User: The target is a cupin domain-containing protein from Alphaproteobacteria, and its site poses a mixed problem. Oily side chains on its strands need covering, yet acidic and basic ones sit among them and need partners of their own. A 94-residue minibinder is the starting point.
Target sequence: MTMSDTTNLVKPSERNYGLEHVAIGVDVRVSAQTFEGDQCVPWHRHTEITDTFFCLEGIGRIQIKGRSEDALVAVGERFDVTPGLEHRVSSADGKRCRMILVQGVGKADFIRGSQS
Starting binder sequence: MLKSRSEIEKMSDKELEKEVKKLAKEAIKKKNKKKKKLIKKFEKEILSKKLLPKNKYDKVLIVVLVVLLIVFPGSENDVKAIIKFIKKQFLKVS

The predicted pose of the binder on its target:
């Protein structure tokens, strides 16, 4: 079992981006996500957890529903998505980017939005 | 063995620095020559500067990031990026 399951992430059969789970402790969820081309985490929200993104390589893009400007996350930068905000994660320019996602405490869910 | 989120959140700043130094030393033991050099430099910077977490969650993030130096099978560039992030976000420049 890959622990790929999770109510807080896209189902394994639906992922088109690279995902590596990193086991840190009992109540912190950490993954490394790699995007290139059109790969993305599709539009979704979490009811209680905060997503914290840290860029390791390239430039990540985080779109938030209702905002006209995307968050671009370069190496050394951080971006937090608070609970309830529908967001989409991808590469800023289609070139390879690699981010660490740390997900905080709270109900682990993944609520897909109507957009892809 | 990793401490729980609750244990980390309760650490004083001095306890956090001690924990980070301990984890950095463990990472040095486990990494190849090039990665060791990067982590040793980071360890020295912790000794001379202060970690300034803004809140309890930042303490957790610092520990998570340092643990990644031990467990994450990343490239040298990944190690550099993690260290750069910790320094930029949590170390006092001066």
């Amino acid at each position: 079992m890959t622990m790929s399951d999770t109510t807080n992430l896209v189902k394994p059969s639906e992922r088109n981006y690279g995902l590596e789970h990193v086991a840190i402790g009992v109540d912190v969820r950490v993954s490394a996500q790699t995007f290139e081309g059109d790969q993305c985490v599709p539009w979704h929200r979490h009811t209680e957890i905060t997503d914290t993104f840290f860029c390791l390589e390239g430039i990540g893009r985080i779109q938030i529903k209702g905002r006209s400007e995307d968050a671009l996350v370069a190496v050394g930068e951080r971006f937090d998505v608070t609970p309830g905000l529908e967001h989409r994660v991808s590469s800023a320019d289609g070139k390879r980017c690699r981010m660490i996602l740390v997900q905080g405490v709270g109900k682990a869910d993944f609520i897909r939005g109507s957009q892809s | 063995m990793l401490k729980s989120r609750s244990e980390i959140e309760k650490m004083s700043d001095k306890e956090l620095e001690k924990e980070v130094k301990k984890l950095a030393k463990e990472a040095i033991k486990k990494k190849n020559k090039k990665k060791k050099k990067l982590i040793k430099k980071f360890e020295k910077e912790i000794l001379s500067k202060k970690l300034l977490p803004k809140n309890k969650y930042d303490k957790v993030l610092i520990v998570v990031l340092v643990v990644l130096l031990i467990v994450f099978p990343g490239s040298e560039n990944d190690v550099k990026a993690i260290i750069k992030f910790i320094k930029k976000q949590f170390l006092k420049v001066s």
How does the starting binder meet that surface?

Expert: Mostly with two helices. On helix 4, L61, L65 and L68 cover target residues such as F54, V102 and I100, while Y57 hydrogen-bonds to T52 and D58 pairs with R78. On helix 5, D78 forms a salt bridge with R98, A81 touches L56, and F85 lies against F54, G76, E77 and R78. Between the helices, F72 reaches V22, A32 and I100. Near the binder's start, L2 meets I24 and R5 meets D27 and V105. Every structure here is modelled, and every gain, loss or tie is a computed estimate, not a measurement.

User: Take S4P+K84L first. Position 4 is in a loop near the start of the binder, and 84 is on helix 5. What happens?

Expert: The double mutant ranks higher than the starting design, so both substitutions are carried into the parent sequence. K84 only grazes the target's V75, whereas L84 settles against G76, and nearby K88 also gains contact with G76. P4 has no lasting contact. An oily side chain probably suits this spot better than a charged one, but the two changes came together, so neither can claim the gain.

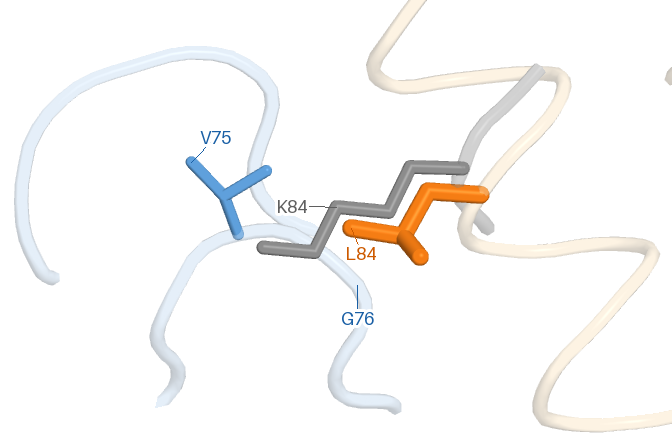
K84L beside the target's V75 and G76, with the old side chain in gray, the new one in orange and the target's residues in blue. Only one of the repeated predictions is pictured each time, with dashes for its possible hydrogen bonds; the text counts only contacts that most of the models share.

User: Now Y57F+V71I, both on helix 4. Does this help or hurt?

Expert: It is expected to hurt badly, and the parent sequence stays as it was. F57 still lies against the target's T52 but has no hydroxyl, so the hydrogen bond to T52 is gone. I71 gains contact with V22, which Y57's partner V71 only brushed. Losing the hydrogen bond is a likely cause, though the pair doesn't prove it.

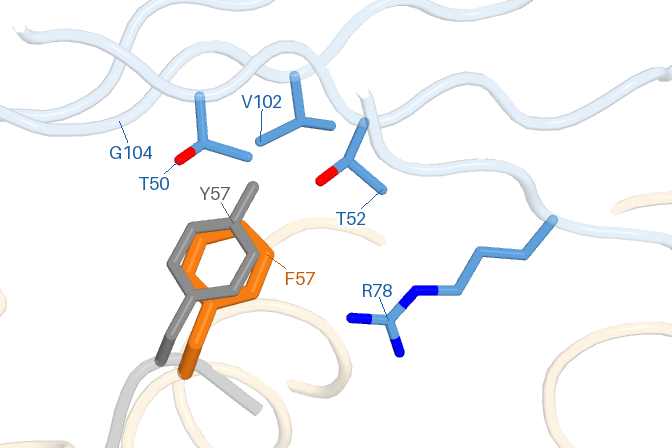
Y57F near the target's T50, T52, R78, V102 and G104.

User: What about L47E, on helix 3?

Expert: This mutant ranks about level with the parent sequence, which is kept. Neither L47 nor E47 has a steady contact with the target, so swapping an oily side chain for an acidic one here probably leaves the interface alone.

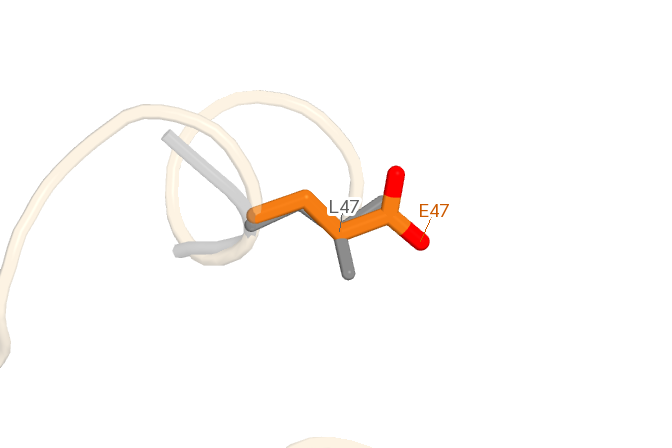
L47E, with no target residue close enough to be drawn.

User: Y57S+V71L returns to helix 4. How does it rank?

Expert: Far lower, so the parent sequence is unchanged. S57 is too short to keep either the hydrogen bond or the contact that Y57 has with T52. L71 does touch V22, but elsewhere L2 comes away from I24, and L61 from T52 and V102. The loss of tyrosine's reach is a plausible reason, with the share due to V71L unknown.

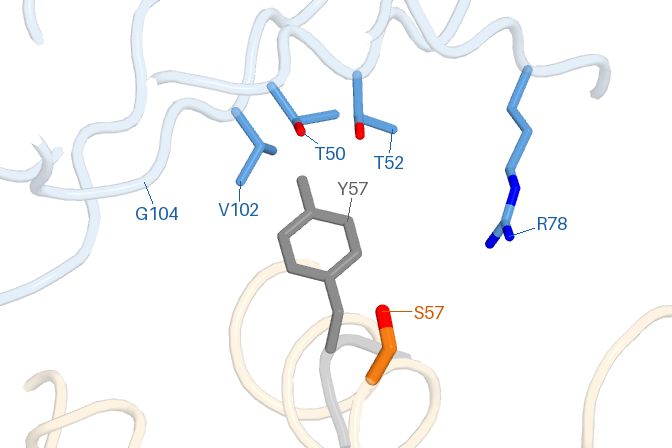
Y57S near the target's T50, T52, R78, V102 and G104.

User: And L84A, a single substitution on helix 5?

Expert: It ranks lower, by a plain margin, and the parent sequence keeps L84. The leucine lies against the target's G76; alanine doesn't reach it, and K88 loses its contact there too. Since this is the only change, it shows that the predictions favor leucine over the smaller alanine at 84, probably for its size.

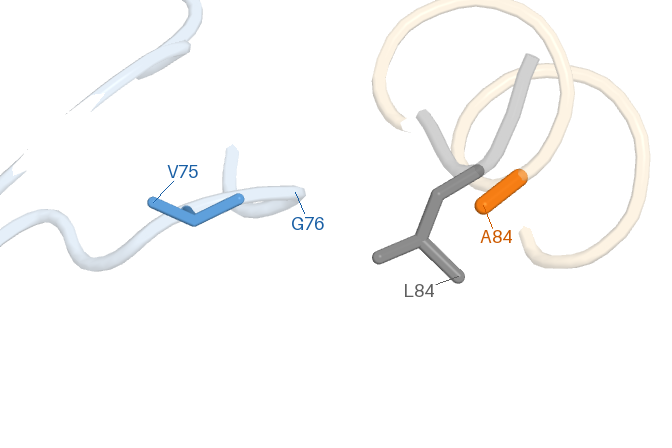
L84A beside the target's V75 and G76.

User: Then L65Q+L68M, two positions facing the target from helix 4.

Expert: The double mutant falls far below the parent sequence and isn't adopted. Q65 still touches F54, and M68 rests on I100, so the direct contacts look largely intact. Around them, though, L2 and V67 both lose I24, and Y57 loses its packing against T52. A polar glutamine among oily neighbors may be the problem, but the pair can't be separated.

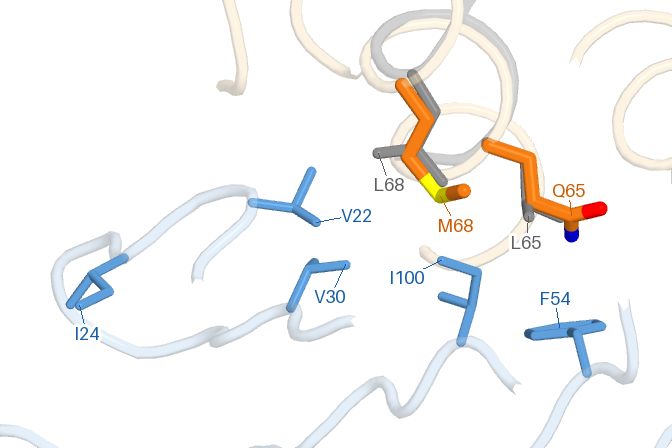
L65Q and L68M near the target's V22, I24, V30, F54 and I100.

User: L61M keeps an oily side chain on helix 4. Is that tolerated?

Expert: No, it is expected to hurt badly, and L61 stays in the parent sequence. The direct contacts don't explain why: M61 keeps T52 and V102 and even adds F54. The visible losses lie elsewhere, where L2 and V67 leave I24 and K88 leaves G76.

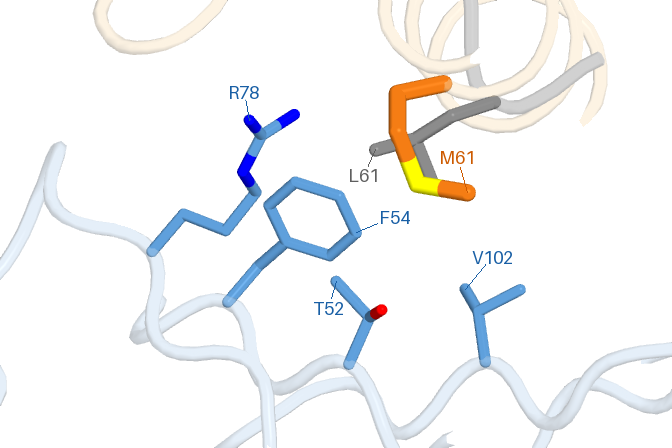
L61M near the target's T52, F54, R78 and V102.

User: What does D78K do, at the start of helix 5?

Expert: It ranks far lower, and the parent sequence keeps D78. The aspartate forms a salt bridge with the target's R98. Lysine reverses the charge, so like charges would face each other, which is the likely trouble. The model doesn't settle on a placement for this mutant, so there are no new contacts to read.

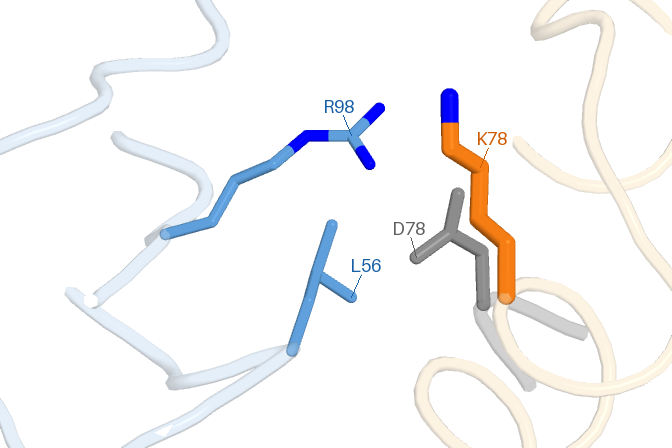
D78K laid onto the earlier design's pose, near the target's L56 and R98.

User: Consider Y57Q on its own. Glutamine can also hydrogen-bond.

Expert: Even so, this mutant ranks far lower, leaving the parent sequence as it was. Q57 hydrogen-bonds to the target's D80 instead of T52 and gives up the packing against T52. K88 also loses G76, and Q89 loses R78. With no second substitution to blame, the predictions favor tyrosine over glutamine here; a polar group alone apparently doesn't replace it.

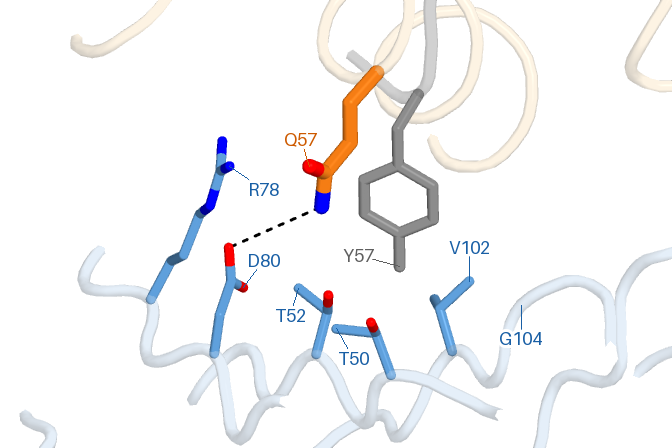
Y57Q near the target's T50, T52, R78, D80, V102 and G104.

User: Does R5M+Y57Q, which adds a change on helix 1, come out differently?

Expert: It too ranks far lower, and neither substitution is kept. R5 has a salt bridge with the target's D27, which an uncharged methionine can't make. M5 still touches D27 and V105, adds V28, and hydrogen-bonds to D27 through its backbone. Q57 merely grazes T52. Y57Q is predicted to be harmful alone, so the effect of R5M stays unknown.

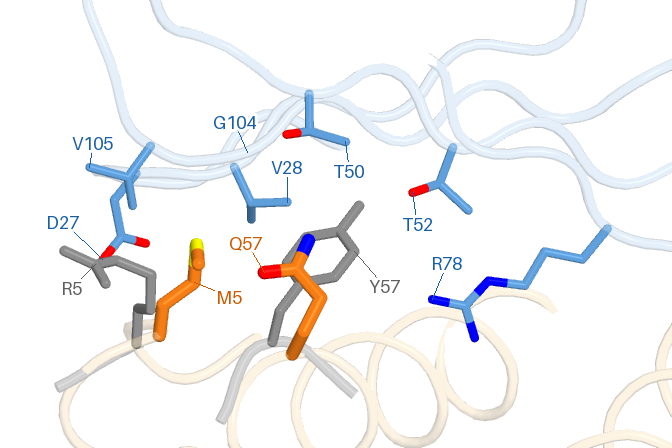
R5M and Y57Q near the target's D27, V28, T50, T52, R78, G104 and V105.

User: How about L65N+L68N, with asparagine at both helix 4 positions?

Expert: It is expected to hurt badly, so both leucines remain in the parent sequence. N65 still touches F54, while N68 only skims V22, V30 and I100. Again L2 and V67 lose I24, and Y57 loses its packing on T52. Shorter, polar side chains probably cover this oily patch poorly, though the pair doesn't show which position matters more.

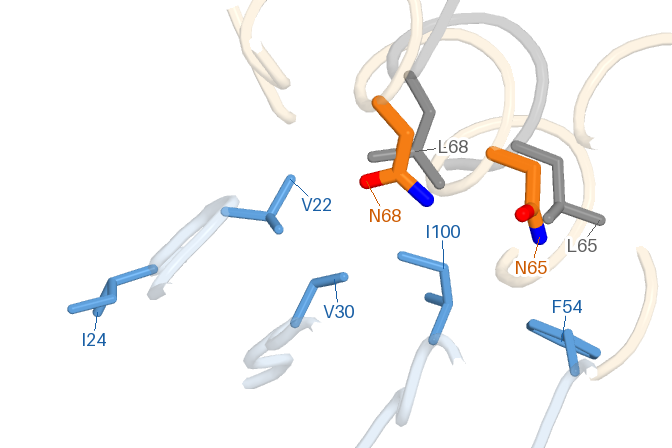
L65N and L68N near the target's V22, I24, V30, F54 and I100.

User: On helix 5, F85M trades an aromatic ring for a flexible chain. Where does it rank?

Expert: Far higher, and F85M joins S4P and K84L in the parent sequence. F85 touches F54, G76, E77 and R78; M85 keeps F54 and G76, drops the two charged residues and gains L56. K88 now forms a salt bridge with E77. The ring may simply have been too bulky or rigid here.

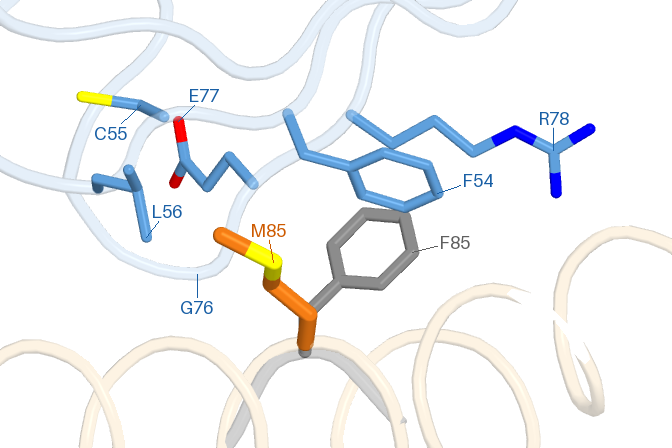
F85M near the target's F54, C55, L56, G76, E77 and R78.

User: Next is L61W+M85K, one change on each of the two main helices.

Expert: This mutant ranks far lower, and the parent sequence holds. L61 had covered T52, F54 and V102, and M85 had covered F54, L56 and G76. The model finds no dependable placement for the replacements. Tryptophan's bulk or lysine's charge could each be at fault, and nothing here separates them.

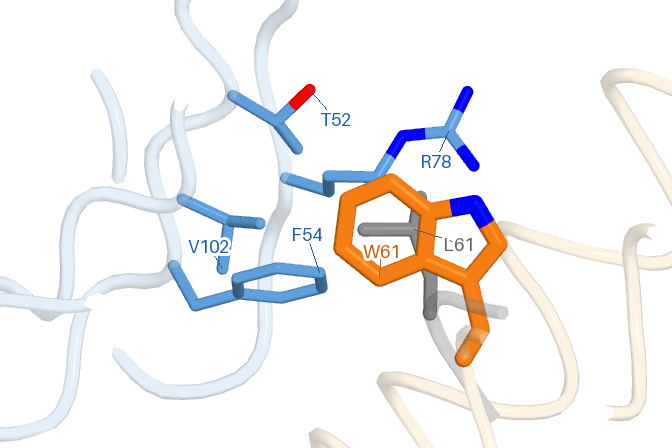
L61W near the target's T52, F54, R78 and V102.

User: And F90L, towards the end of helix 5?

Expert: The rank hardly moves, so the parent sequence keeps F90. The phenylalanine only brushes the target's R78, and L90 has no steady contact. Small shifts elsewhere go both ways: Q89 now hydrogen-bonds to R78 rather than to the backbone of G76, while L68 loses I100. A residue this marginal probably has little to lose.

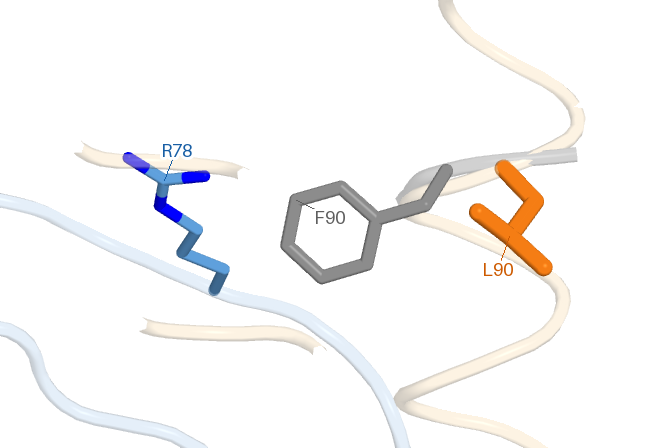
F90L near the target's R78.

User: What of E9R+M85A, on helices 1 and 5?

Expert: It comes out roughly even with the parent sequence and isn't carried forward. Position 9 has no steady target contact with either residue. A85 keeps G76 but loses F54 and L56, while F90 moves onto F54, which may make up for part of that.

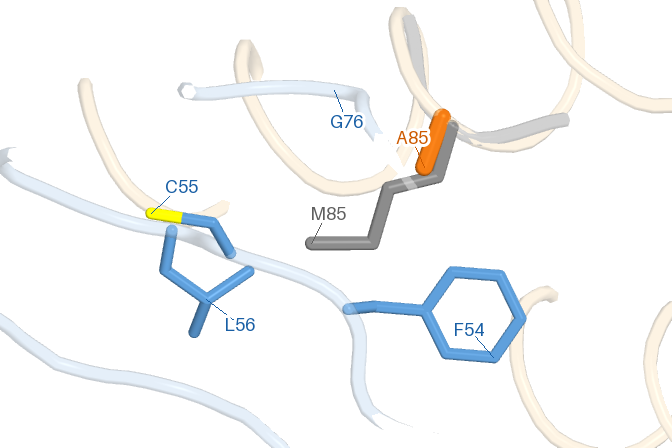
M85A near the target's F54, C55, L56 and G76.

User: Does M85A alone behave the same way?

Expert: Yes, it also ranks about equal, and M85 stays. The contacts change just as they did in the double mutant: A85 holds only G76, F90 picks up F54, and K88 no longer packs against E77. Methionine's extra length therefore earns no clear predicted advantage over alanine.

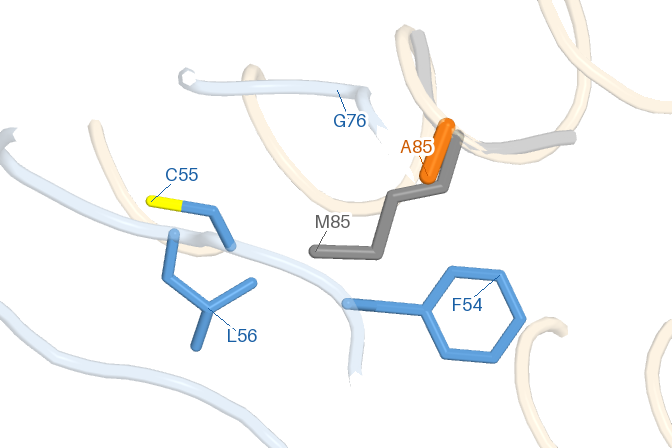
M85A as a single substitution, near the target's F54, C55, L56 and G76.

User: F72L, in the loop between helices 4 and 5?

Expert: No real change in rank, so the parent sequence keeps F72. The phenylalanine touches V22, A32, L56 and I100; L72 only grazes V22 and L56. That loss looks as if it should matter, and the contacts don't explain why it doesn't.

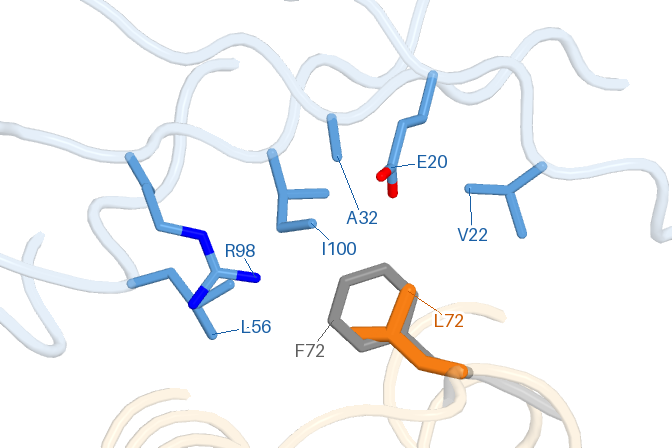
F72L near the target's E20, V22, A32, L56, R98 and I100.

User: Finally, I82R+L84Y on helix 5?

Expert: The double mutant ranks far lower and is not adopted. I82 only skims L56, while L84 lies against V75 and G76. The model gives no reliable placement for R82 or Y84. Added charge and added bulk are both possible causes, and they can't be told apart.

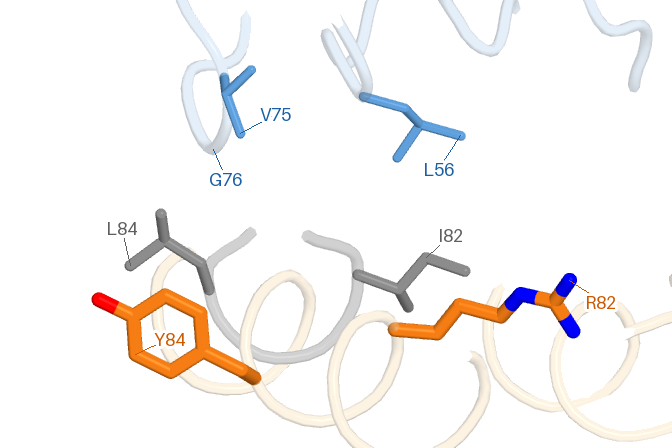
I82R and L84Y near the target's L56, V75 and G76.

User: Which design stands at the end, and what does this target want from a binder?

Expert: The best is the start with S4P, K84L and F85M. It ranks far higher than the starting design, and its modelled interface is confident, though real binding remains unknown.
Final binder sequence: MLKPRSEIEKMSDKELEKEVKKLAKEAIKKKNKKKKKLIKKFEKEILSKKLLPKNKYDKVLIVVLVVLLIVFPGSENDVKAIILMIKKQFLKVS

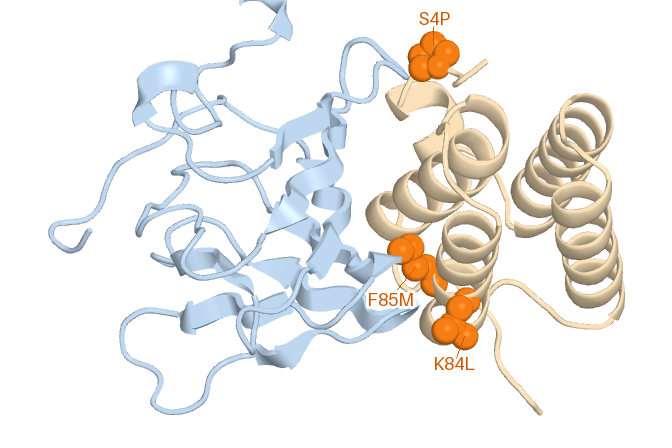
The whole final complex, with the target in pale blue, the binder in pale orange and the side chains that differ from the start as orange spheres.

The predictions favor an oily helix 4 with one well-placed polar contact. Y57 is the clearest case: phenylalanine, serine and glutamine all rank far lower, and each loses the hydrogen bond to T52, though only glutamine was tried alone. Leucine is favored at 61, where even methionine is expected to hurt. Leucines at 65 and 68 also look worth keeping against F54, V22 and I100, but they were only changed together.

On helix 5, keep an acid at 78 to meet R98, and avoid lysine there. Position 84 favors leucine over alanine; tyrosine is doubtful, having been tried only beside I82R. At 85, methionine ranks far above phenylalanine and level with alanine, so a slimmer, uncharged side chain seems to suit the ground near G76. Lysine there is suspect but untested alone.

Leucine is tolerated at 72 and 90, and positions 9 and 47, away from the target, offer little to gain. D58, paired with R78, was never varied, so its importance is only inferred from that contact.